# Designing a minibinder against an aspartyl protease

A proline sits in one of the strands of our target, an aspartyl protease from unclassified Acidobacteriota, offering a small, rigid, nonpolar surface. Around it lie leucines, charged side chains and a short stretch of helix. The binder facing this site is a three-helix miniprotein of 65 residues.

Target sequence: MKAGVPAMGMFEVKVKLASLTAPGRTEEVSLLVDTGATLSWIPREVLQKLGVTALSRLPFSLADGRRLERDVTAVLVTFDGRKAPVEVAFGEPGEEAVLGATALEGLGFMVEPVAKKLIPRDLLAL

Starting binder: SRREEMLEAALDLVDIITDPKVSRAEKRAAIAEMTEQLEANKDDPELARRYRQELHILKKIFRAQ

A model of the two together, with the target as the first chain:
Amino acid sequence: MKAGVPAMGMFEVKVKLASLTAPGRTEEVSLLVDTGATLSWIPREVLQKLGVTALSRLPFSLADGRRLERDVTAVLVTFDGRKAPVEVAFGEPGEEAVLGATALEGLGFMVEPVAKKLIPRDLLAL
Amino acid sequence: SRREEMLEAALDLVDIITDPKVSRAEKRAAIAEMTEQLEANKDDPELARRYRQELHILKKIFRAQ
Repeated sequence: MKAGVPAMGMFEVKVKLASLTAPGRTEEVSLLVDTGATLSWIPREVLQKLGVTALSRLPFSLADGRRLERDVTAVLVTFDGRKAPVEVAFGEPGEEAVLGATALEGLGFMVEPVAKKLIPRDLLAL
Repeated sequence: SRREEMLEAALDLVDIITDPKVSRAEKRAAIAEMTEQLEANKDDPELARRYRQELHILKKIFRAQ
């Protein structure tokens, strides 16, 4: 039996991505939930299948201190009945595909770290 | 709810900004309207953050056209 623990206590979720300009173009992708990443990082081949193009190029600092620049675009993200436009970075082969902090904010979820799942923030407003 | 209605309106704005049949003047007016809604709802920090992120993205798309 495989007893894997995700790096840094993270877990994966499956989301649907859609092109903002051609929303019938959709792709499903599994992303590691990573609140330490400001932007989500989506595999380049997934973004290419959606037909999206870069809107800007931004500098990033990696956890090991390296710096790099990456193309950034926007996509429509759907998870658990919620959707929002989300800025995402083009991930290169071998890089971790992650769901970052701004996607969680846009969709209105927070991480429940003990249960390793996303819960809607609005359900906690009593 | 009001939050749900306002978030749906933000998604409708995506459709407006990406529609080639909508004039640039109309797109600018839609962005200005959403900016006003953000200001009117700044007392709801969660909604304001989501609006601000969406507005940032919409402005980027608009400028790229």

At the start, the binder's V14, E54 and I57 surround that proline, the target's P85. Binder residues E46, R49 and K60 form salt bridges with the target's R121, E105 and E87, respectively.

All structures and effects described here come from computation, and none was measured in an experiment. Substitutions always refer to the binder, and each variant is built on and compared with the reference, the best design up to that point.

## 1. Q53H

With Q53H in helix 3, predicted binding is greatly improved. The glutamine lay against the target's T102 and hydrogen bonded to its backbone. The histidine bonds to the backbone of the target's P85 and rests on G106. A flat ring that can also hydrogen bond plausibly suits a glycine surface beside an exposed strand. The binder's R50 also settles against the target's L107 and G108, although hydrogen bonds from binder H56 and K60 are lost. This variant becomes the reference.

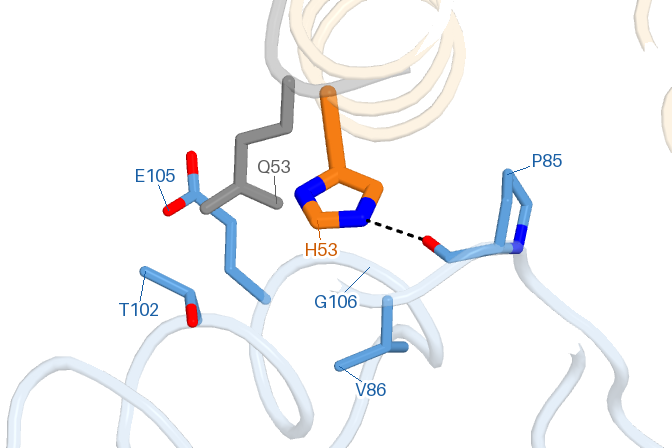
Q53H near the target's P85, T102 and G106, with the old side chain in gray, the new one in orange and target residues in blue. Dashes in these pictures mark polar contacts in a single prediction; the discussion ignores those that don't recur across predictions.

## 2. T18A and E54F

The predicted effect of T18A with E54F is positive. In helix 1, A18 keeps the threonine's contact with the target's L20 but gives up T21. In helix 3, the glutamate only grazed the target's P85, whereas phenylalanine covers both A84 and P85. An aromatic ring seems a better partner than a carboxylate for this nonpolar patch, though the pair's contributions cannot be separated. Both are carried forward.

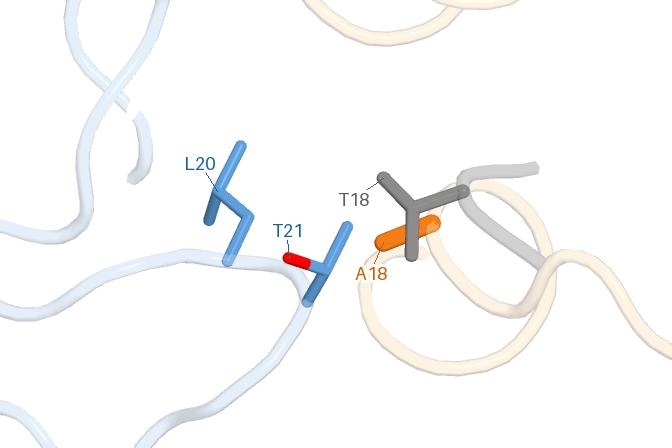
T18A beside the target's L20 and T21.

## 3. A10G

A10G, in helix 1, is expected to give a much weaker binder. Neither residue makes a lasting contact with the target, yet the binder moves, losing the salt bridge from its R3 to the target's D122 and the contact of its V14 with the target's P85. Glycine favors helices less than alanine does, so the damage may come through the binder's own structure. The reference stays.

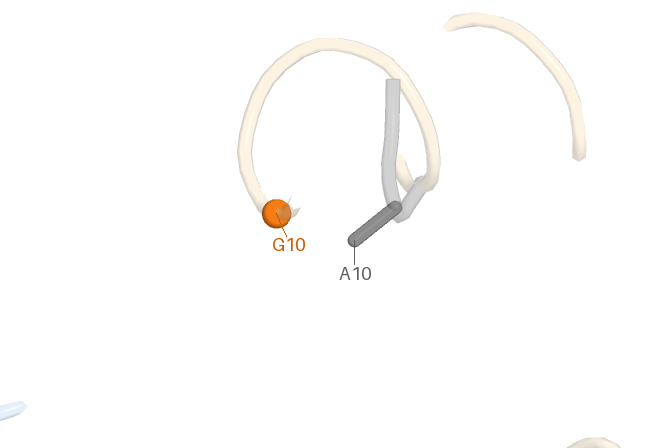
A10G, with no target residue near enough to be drawn.

## 4. V14N, R50L, I61M and A64Q

Together, V14N, R50L, I61M and A64Q sharply reduce predicted binding. The binder's R50 hydrogen bonded to the backbone of the target's K83 and G106, which a leucine side chain cannot do, and L50 leans on the target's E105 instead. Binder position 14 leaves the target's P85 for L20, position 61 loses the target's A74, and position 64 stays on its L55. The binder shifts, plausibly for want of the arginine's anchoring, but any of the four could contribute. None is kept.

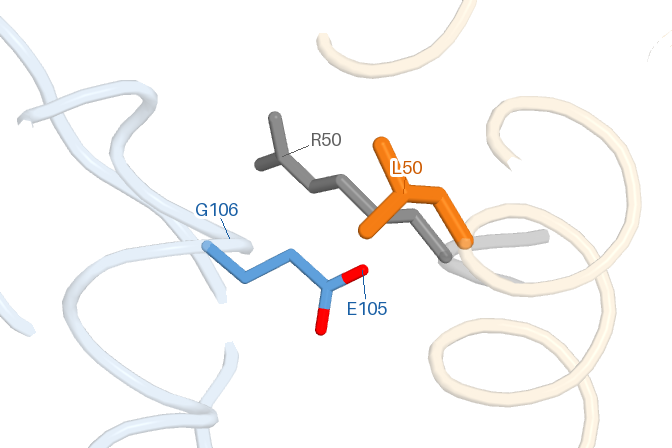
R50L near the target's E105 and G106, with the old binder overlaid on the new pose.

## 5. R3N and R49E

R3N with R49E has a strongly negative predicted effect. The binder's arginines formed salt bridges with the target's D122 and E105, respectively. Now N3 only brushes D122, and E49 places a negative charge beside E105. Lost attraction and added repulsion could both matter, and the pair is dropped.

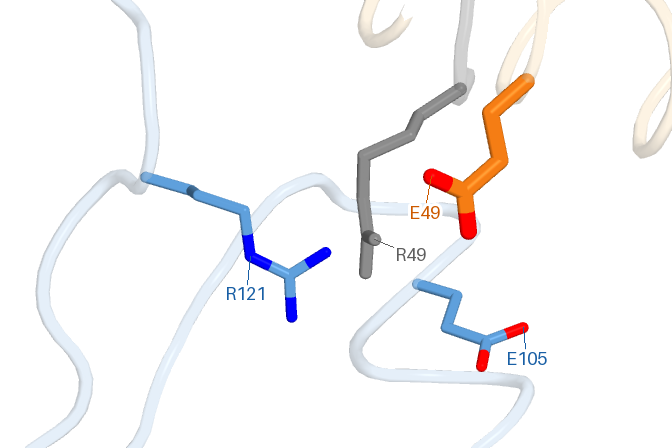
R49E beside the target's E105 and R121.

## 6. R3Q, Q37F, R49I and F54G

Predicted binding falls steeply with R3Q, Q37F, R49I and F54G. The complex cannot be modelled reliably, so the new contacts are unknown. The variant removes the arginines that paired with the target's D122 and E105, along with the ring covering its A84 and P85. Binder Q37, in helix 2, had no regular partner on the target. The reference stands.

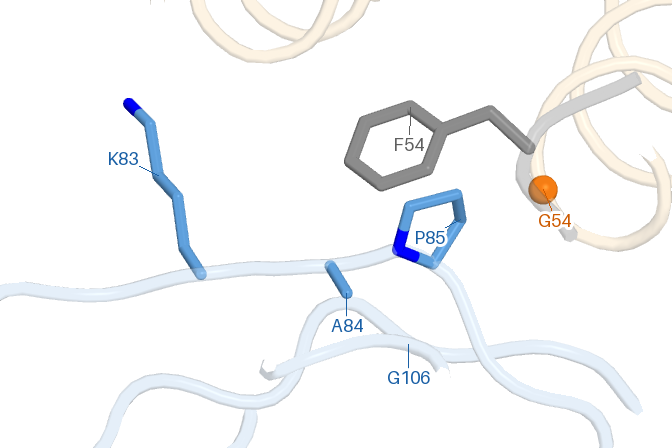
F54G with the target's K83, A84, P85 and G106.

## 7. K42Q, I57V, L58M and I61V

The variant carrying K42Q, I57V, L58M and I61V is expected to be a stronger binder. Binder M58 reaches the target's P85, where leucine made no consistent contact. The smaller V57 stays on that proline but releases the target's E87, and V61 only skims the target's L20, L55 and A74. Binder position 42 lies in a loop and engages nothing on the target, while the binder's P20 gains contact with the target's T21.

A better nonpolar fit around the target's proline is a reasonable explanation, although no substitution is isolated. All four enter the reference.

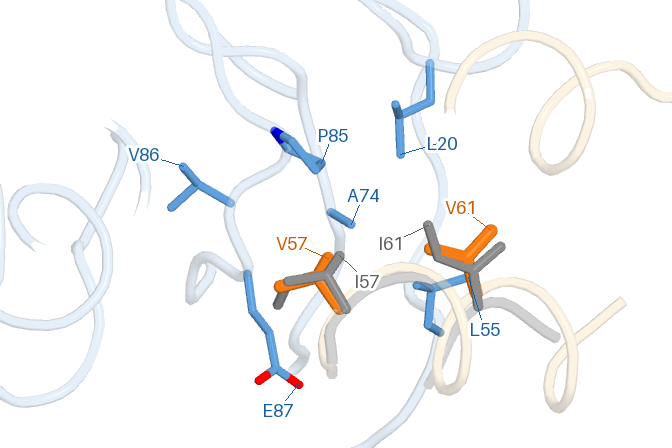
I57V and I61V among the target's L20, L55, A74, P85 and E87.

## 8. R49Y

R49Y alone leaves predicted binding much reduced. The arginine lay along the target's E105, close to the similarly charged R121, and tyrosine presses against both. Elsewhere, binder R3 loses its bridge to the target's D122, and binder A18 and P20 leave the target's L20 and T21. The bulky ring may disturb how the whole binder sits. It is not retained.

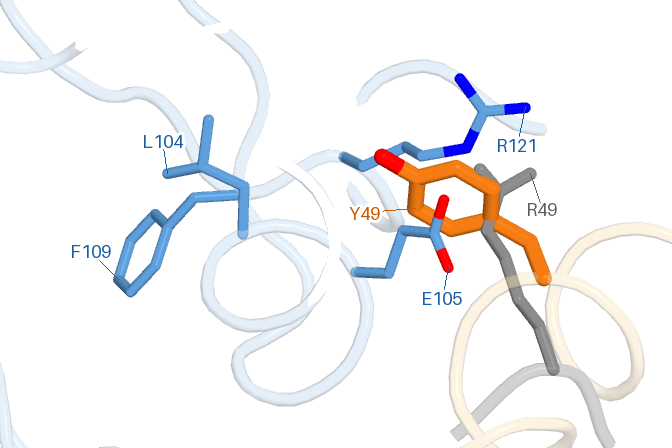
R49Y beside the target's E105 and R121.

## 9. R3E, R50Q, F54Y and V57T

The predicted effect of R3E, R50Q, F54Y and V57T is strongly negative. Binder E3 finds salt bridges with the target's R82 and R121 but sits near the acidic D122. Binder Q50 trades the arginine's backbone bonds to the target's K83 and G106 for one to E105. The binder's Y54 and T57 still touch the target's P85, though the ring leaves A84 for G106. The new polar contacts apparently do not repay those lost, and the reference holds.

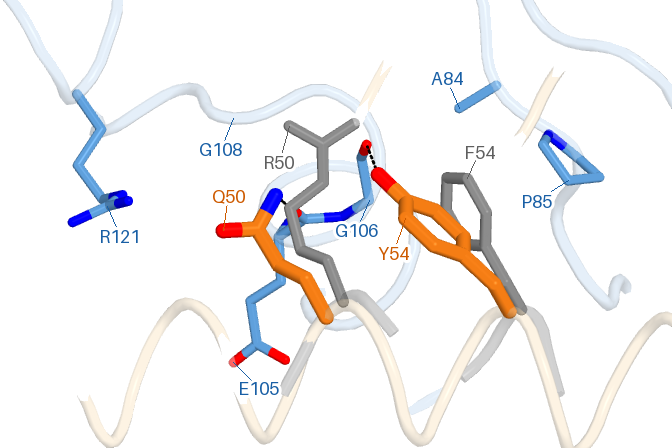
R50Q and F54Y near the target's A84, P85, E105 and G106, with the old binder overlaid on the new pose.

## 10. A18M and E46Q

A18M with E46Q is expected to bind far more weakly. Binder M18 spans the target's L20 and T21, but binder P20 loses its contact there. Binder Q46 still lies against the target's R121 and D122, without the charge that formed a salt bridge to R121. That loss is a likely cost, though the larger methionine may share the blame. Neither is adopted.

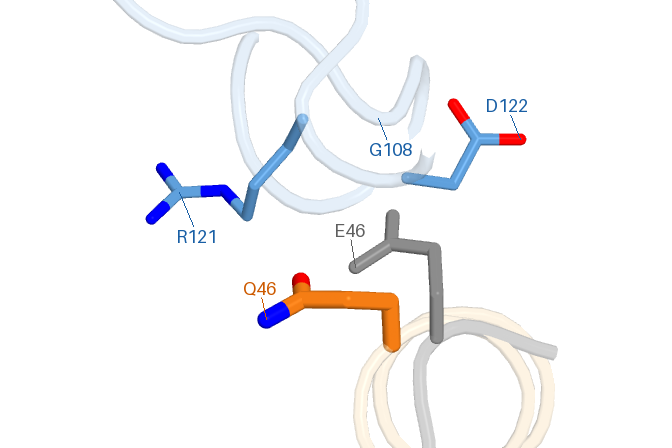
E46Q beside the target's R121 and D122.

## 11. A64G

Predicted binding is essentially unchanged by A64G. The alanine rested on the target's L55, which glycine hardly reaches, and binder H53 gains a hydrogen bond to the target's T102 backbone. At the very end of helix 3, a methyl group seems to matter little. The reference keeps alanine.

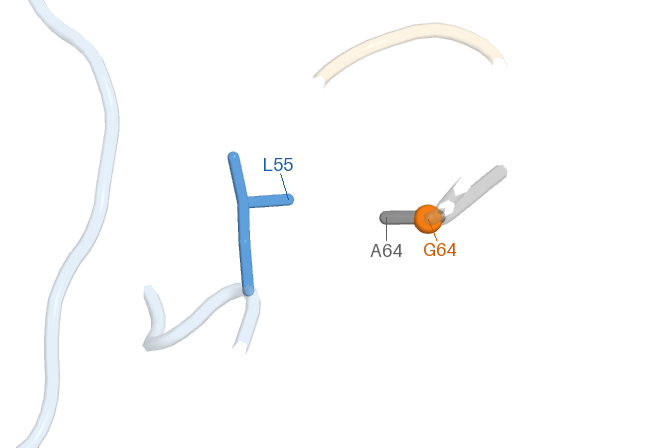
A64G next to the target's L55.

## 12. R3E and E46I

Combining R3E and E46I greatly reduces predicted binding. Binder E3 pairs with the target's R82, but now repels the former partner, D122. Binder I46 touches the target's D122 and A125 and cannot form the glutamate's salt bridge to R121. This charged corner appears to prefer the original pairings, so the variant is set aside.

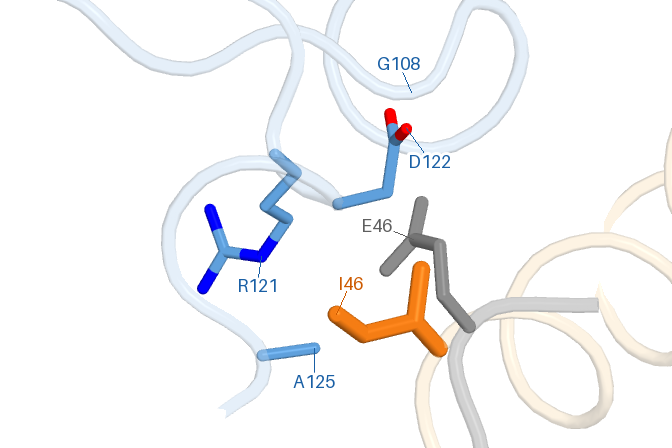
E46I among the target's R121, D122 and A125.

## 13. R49S and F54A

R49S with F54A has a negative predicted effect. Binder S49 makes only glancing contact with the target's E105, which the arginine lay along, and with R121. Binder A54 still meets the target's P85 but no longer covers A84. Less buried surface could explain the decline, and both substitutions are discarded.

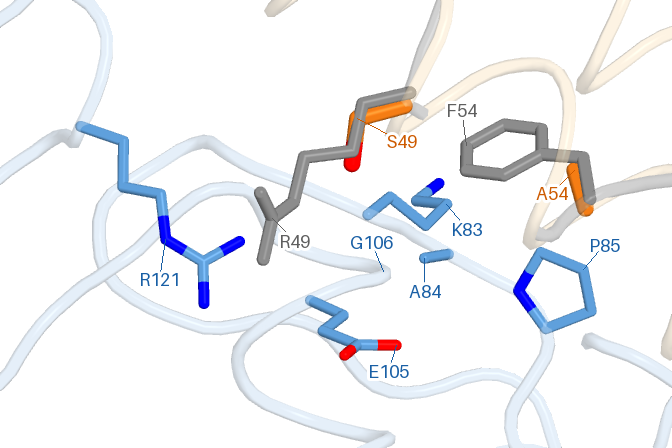
F54A and R49S near the target's A84, P85, E105 and R121.

## 14. R3A and V14L

A much weaker binder is expected from R3A and V14L. Alanine removes the salt bridge to the target's D122, and the longer leucine contacts the target's L20 in place of P85. Either change could loosen helix 1, so staying hydrophobic at position 14 may not be enough. The reference is unchanged.

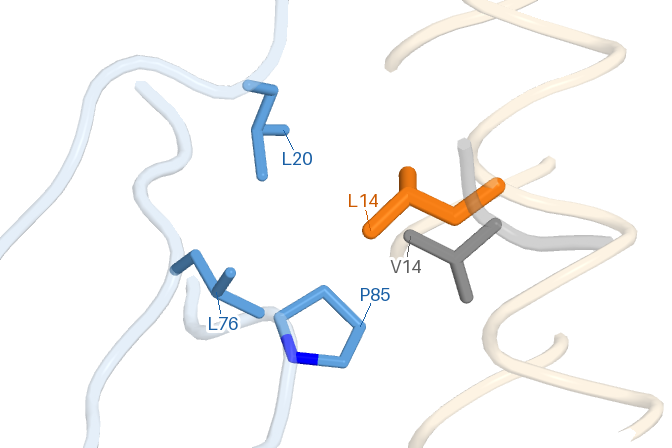
V14L near the target's L20, L76 and P85.

## 15. R49N, H53Q, F54L and K60S

With R49N, H53Q, F54L and K60S, predicted binding drops heavily. Binder Q53 turns to the target's E105, abandoning the histidine's backbone bond to P85, while binder N49 scarcely reaches E105. Binder L54 loses the target's A84, and binder S60 gives up the salt bridge to the target's E87. The reversal at position 53 agrees with the first variant, but the losses are spread along helix 3. None is carried forward.

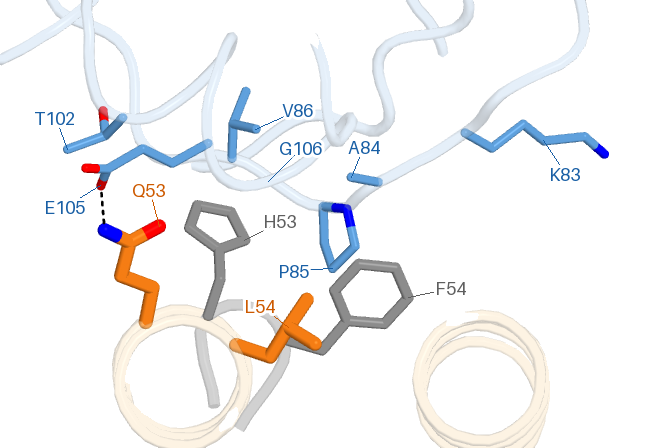
H53Q and F54L near the target's A84, P85, T102, E105 and G106.

## 16. L11Q, E46K, R49A and A64F

L11Q, E46K, R49A and A64F together have a severely negative predicted effect. No trustworthy binding arrangement emerges. In the reference, these positions contact the target's K83, R121, E105 and L55, respectively. Lysine at binder position 46 would turn attraction to the target's R121 into repulsion, which is one possible cause. The variant is dropped.

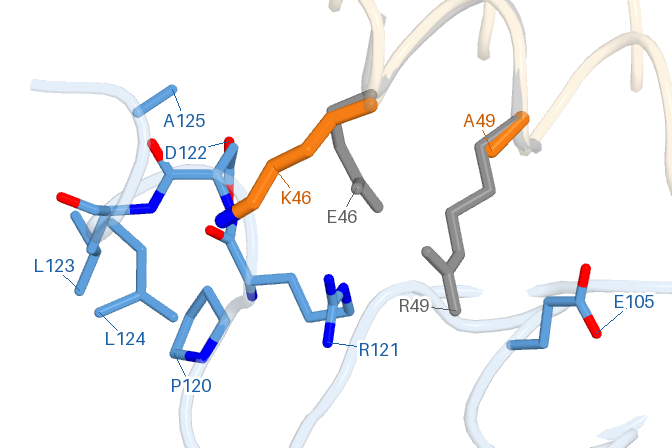
E46K and R49A near the target's E105, R121 and D122, with the variant overlaid on the earlier design's pose.

## 17. V61K and A64S

Predicted binding is far poorer with V61K and A64S. The binder docks differently, with its K61 against the target's T21 and its S64 away from the target's L55. Since glycine was tolerated at position 64, the likelier cause is a long, charged lysine where valine faced the target's nonpolar L20, L55 and A74. The reference remains.

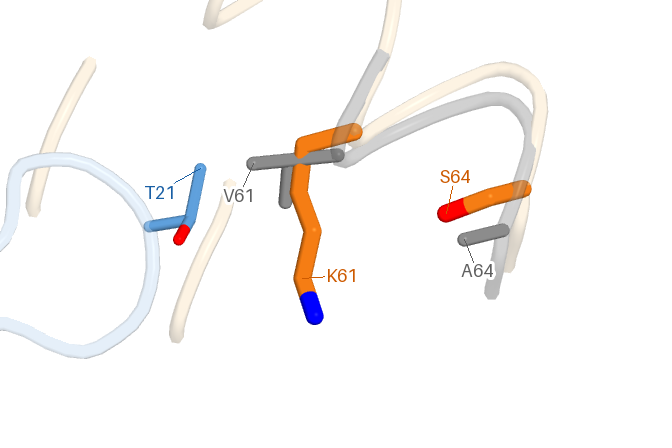
V61K and A64S with the target's T21, the old binder overlaid on the new pose.

## 18. R49A

R49A leaves predicted binding about the same. Alanine gives up contact with the target's E105 but also removes a positive charge near its R121, and binder R50 gains a hydrogen bond to the target's L107 backbone. The arginine therefore seems dispensable, suggesting that tyrosine did harm through its bulk and that F54A was the costlier half of variant 13. The reference retains R49.

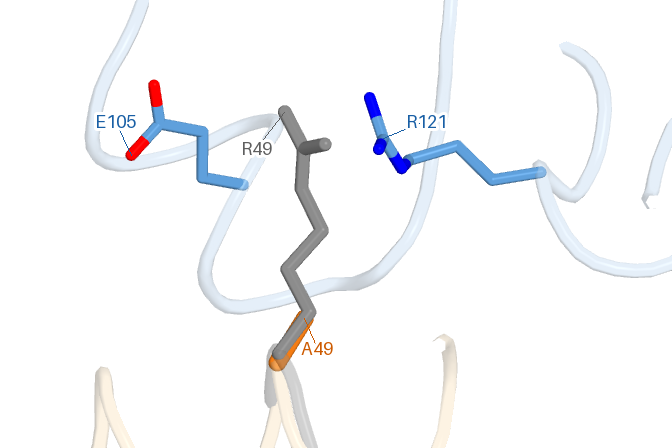
R49A beside the target's E105 and R121.

## 19. F54H and V57Y

The predicted effect of F54H with V57Y is strongly negative. Binder H54 touches the target's A84 and P85 as phenylalanine did, but is more polar. Binder Y57 extends from the target's P85 to E87, and binder K60 no longer lies against that glutamate. Polarity or crowding may be responsible, though the contacts do not settle it. Neither substitution is kept.

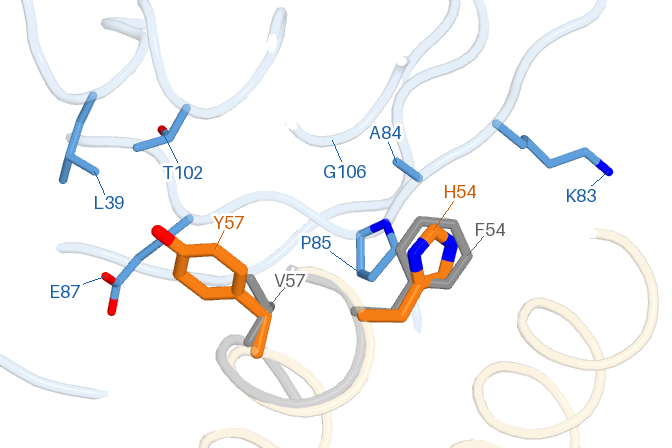
F54H and V57Y near the target's A84, P85 and E87.

## What this target wants from a binder

The best design is variant 7, which carries T18A, K42Q, Q53H, E54F, I57V, L58M and I61V. Its interface is modelled with confidence, and it is expected to be a much stronger binder than the starting design.

Final binder: SRREEMLEAALDLVDIIADPKVSRAEKRAAIAEMTEQLEANQDDPELARRYRHFLHVMKKVFRAQ

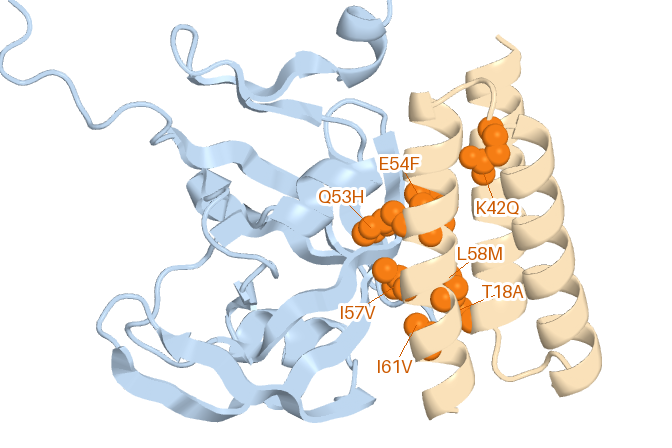
The final complex, with the target in pale blue, the binder in pale orange and the side chains that differ from the start as orange spheres.

The predictions favor a nonpolar cluster around the target's P85, with phenylalanine at binder position 54, compact valines at 14 and 57, and methionine at 58. Beside it, they favor side chains that hydrogen bond to the target's backbone: histidine at binder position 53, the only gain traced to a single substitution, and arginine at 50.

At the edges, the favored design pairs binder R3, E46 and K60 with the target's D122, R121 and E87, and keeps small nonpolar residues at 18 and 61. Most of these preferences come from combined substitutions, so their individual weights are uncertain.

Binder position 49 tolerates alanine and position 64 tolerates glycine. The predictions argue against glycine at position 10 within helix 1, a bulky ring at 49, and probably lysine at 61. They also disfavor giving up the binder's backbone hydrogen bonds or its salt bridges to the target's R121 and D122, even when new contacts appear in exchange.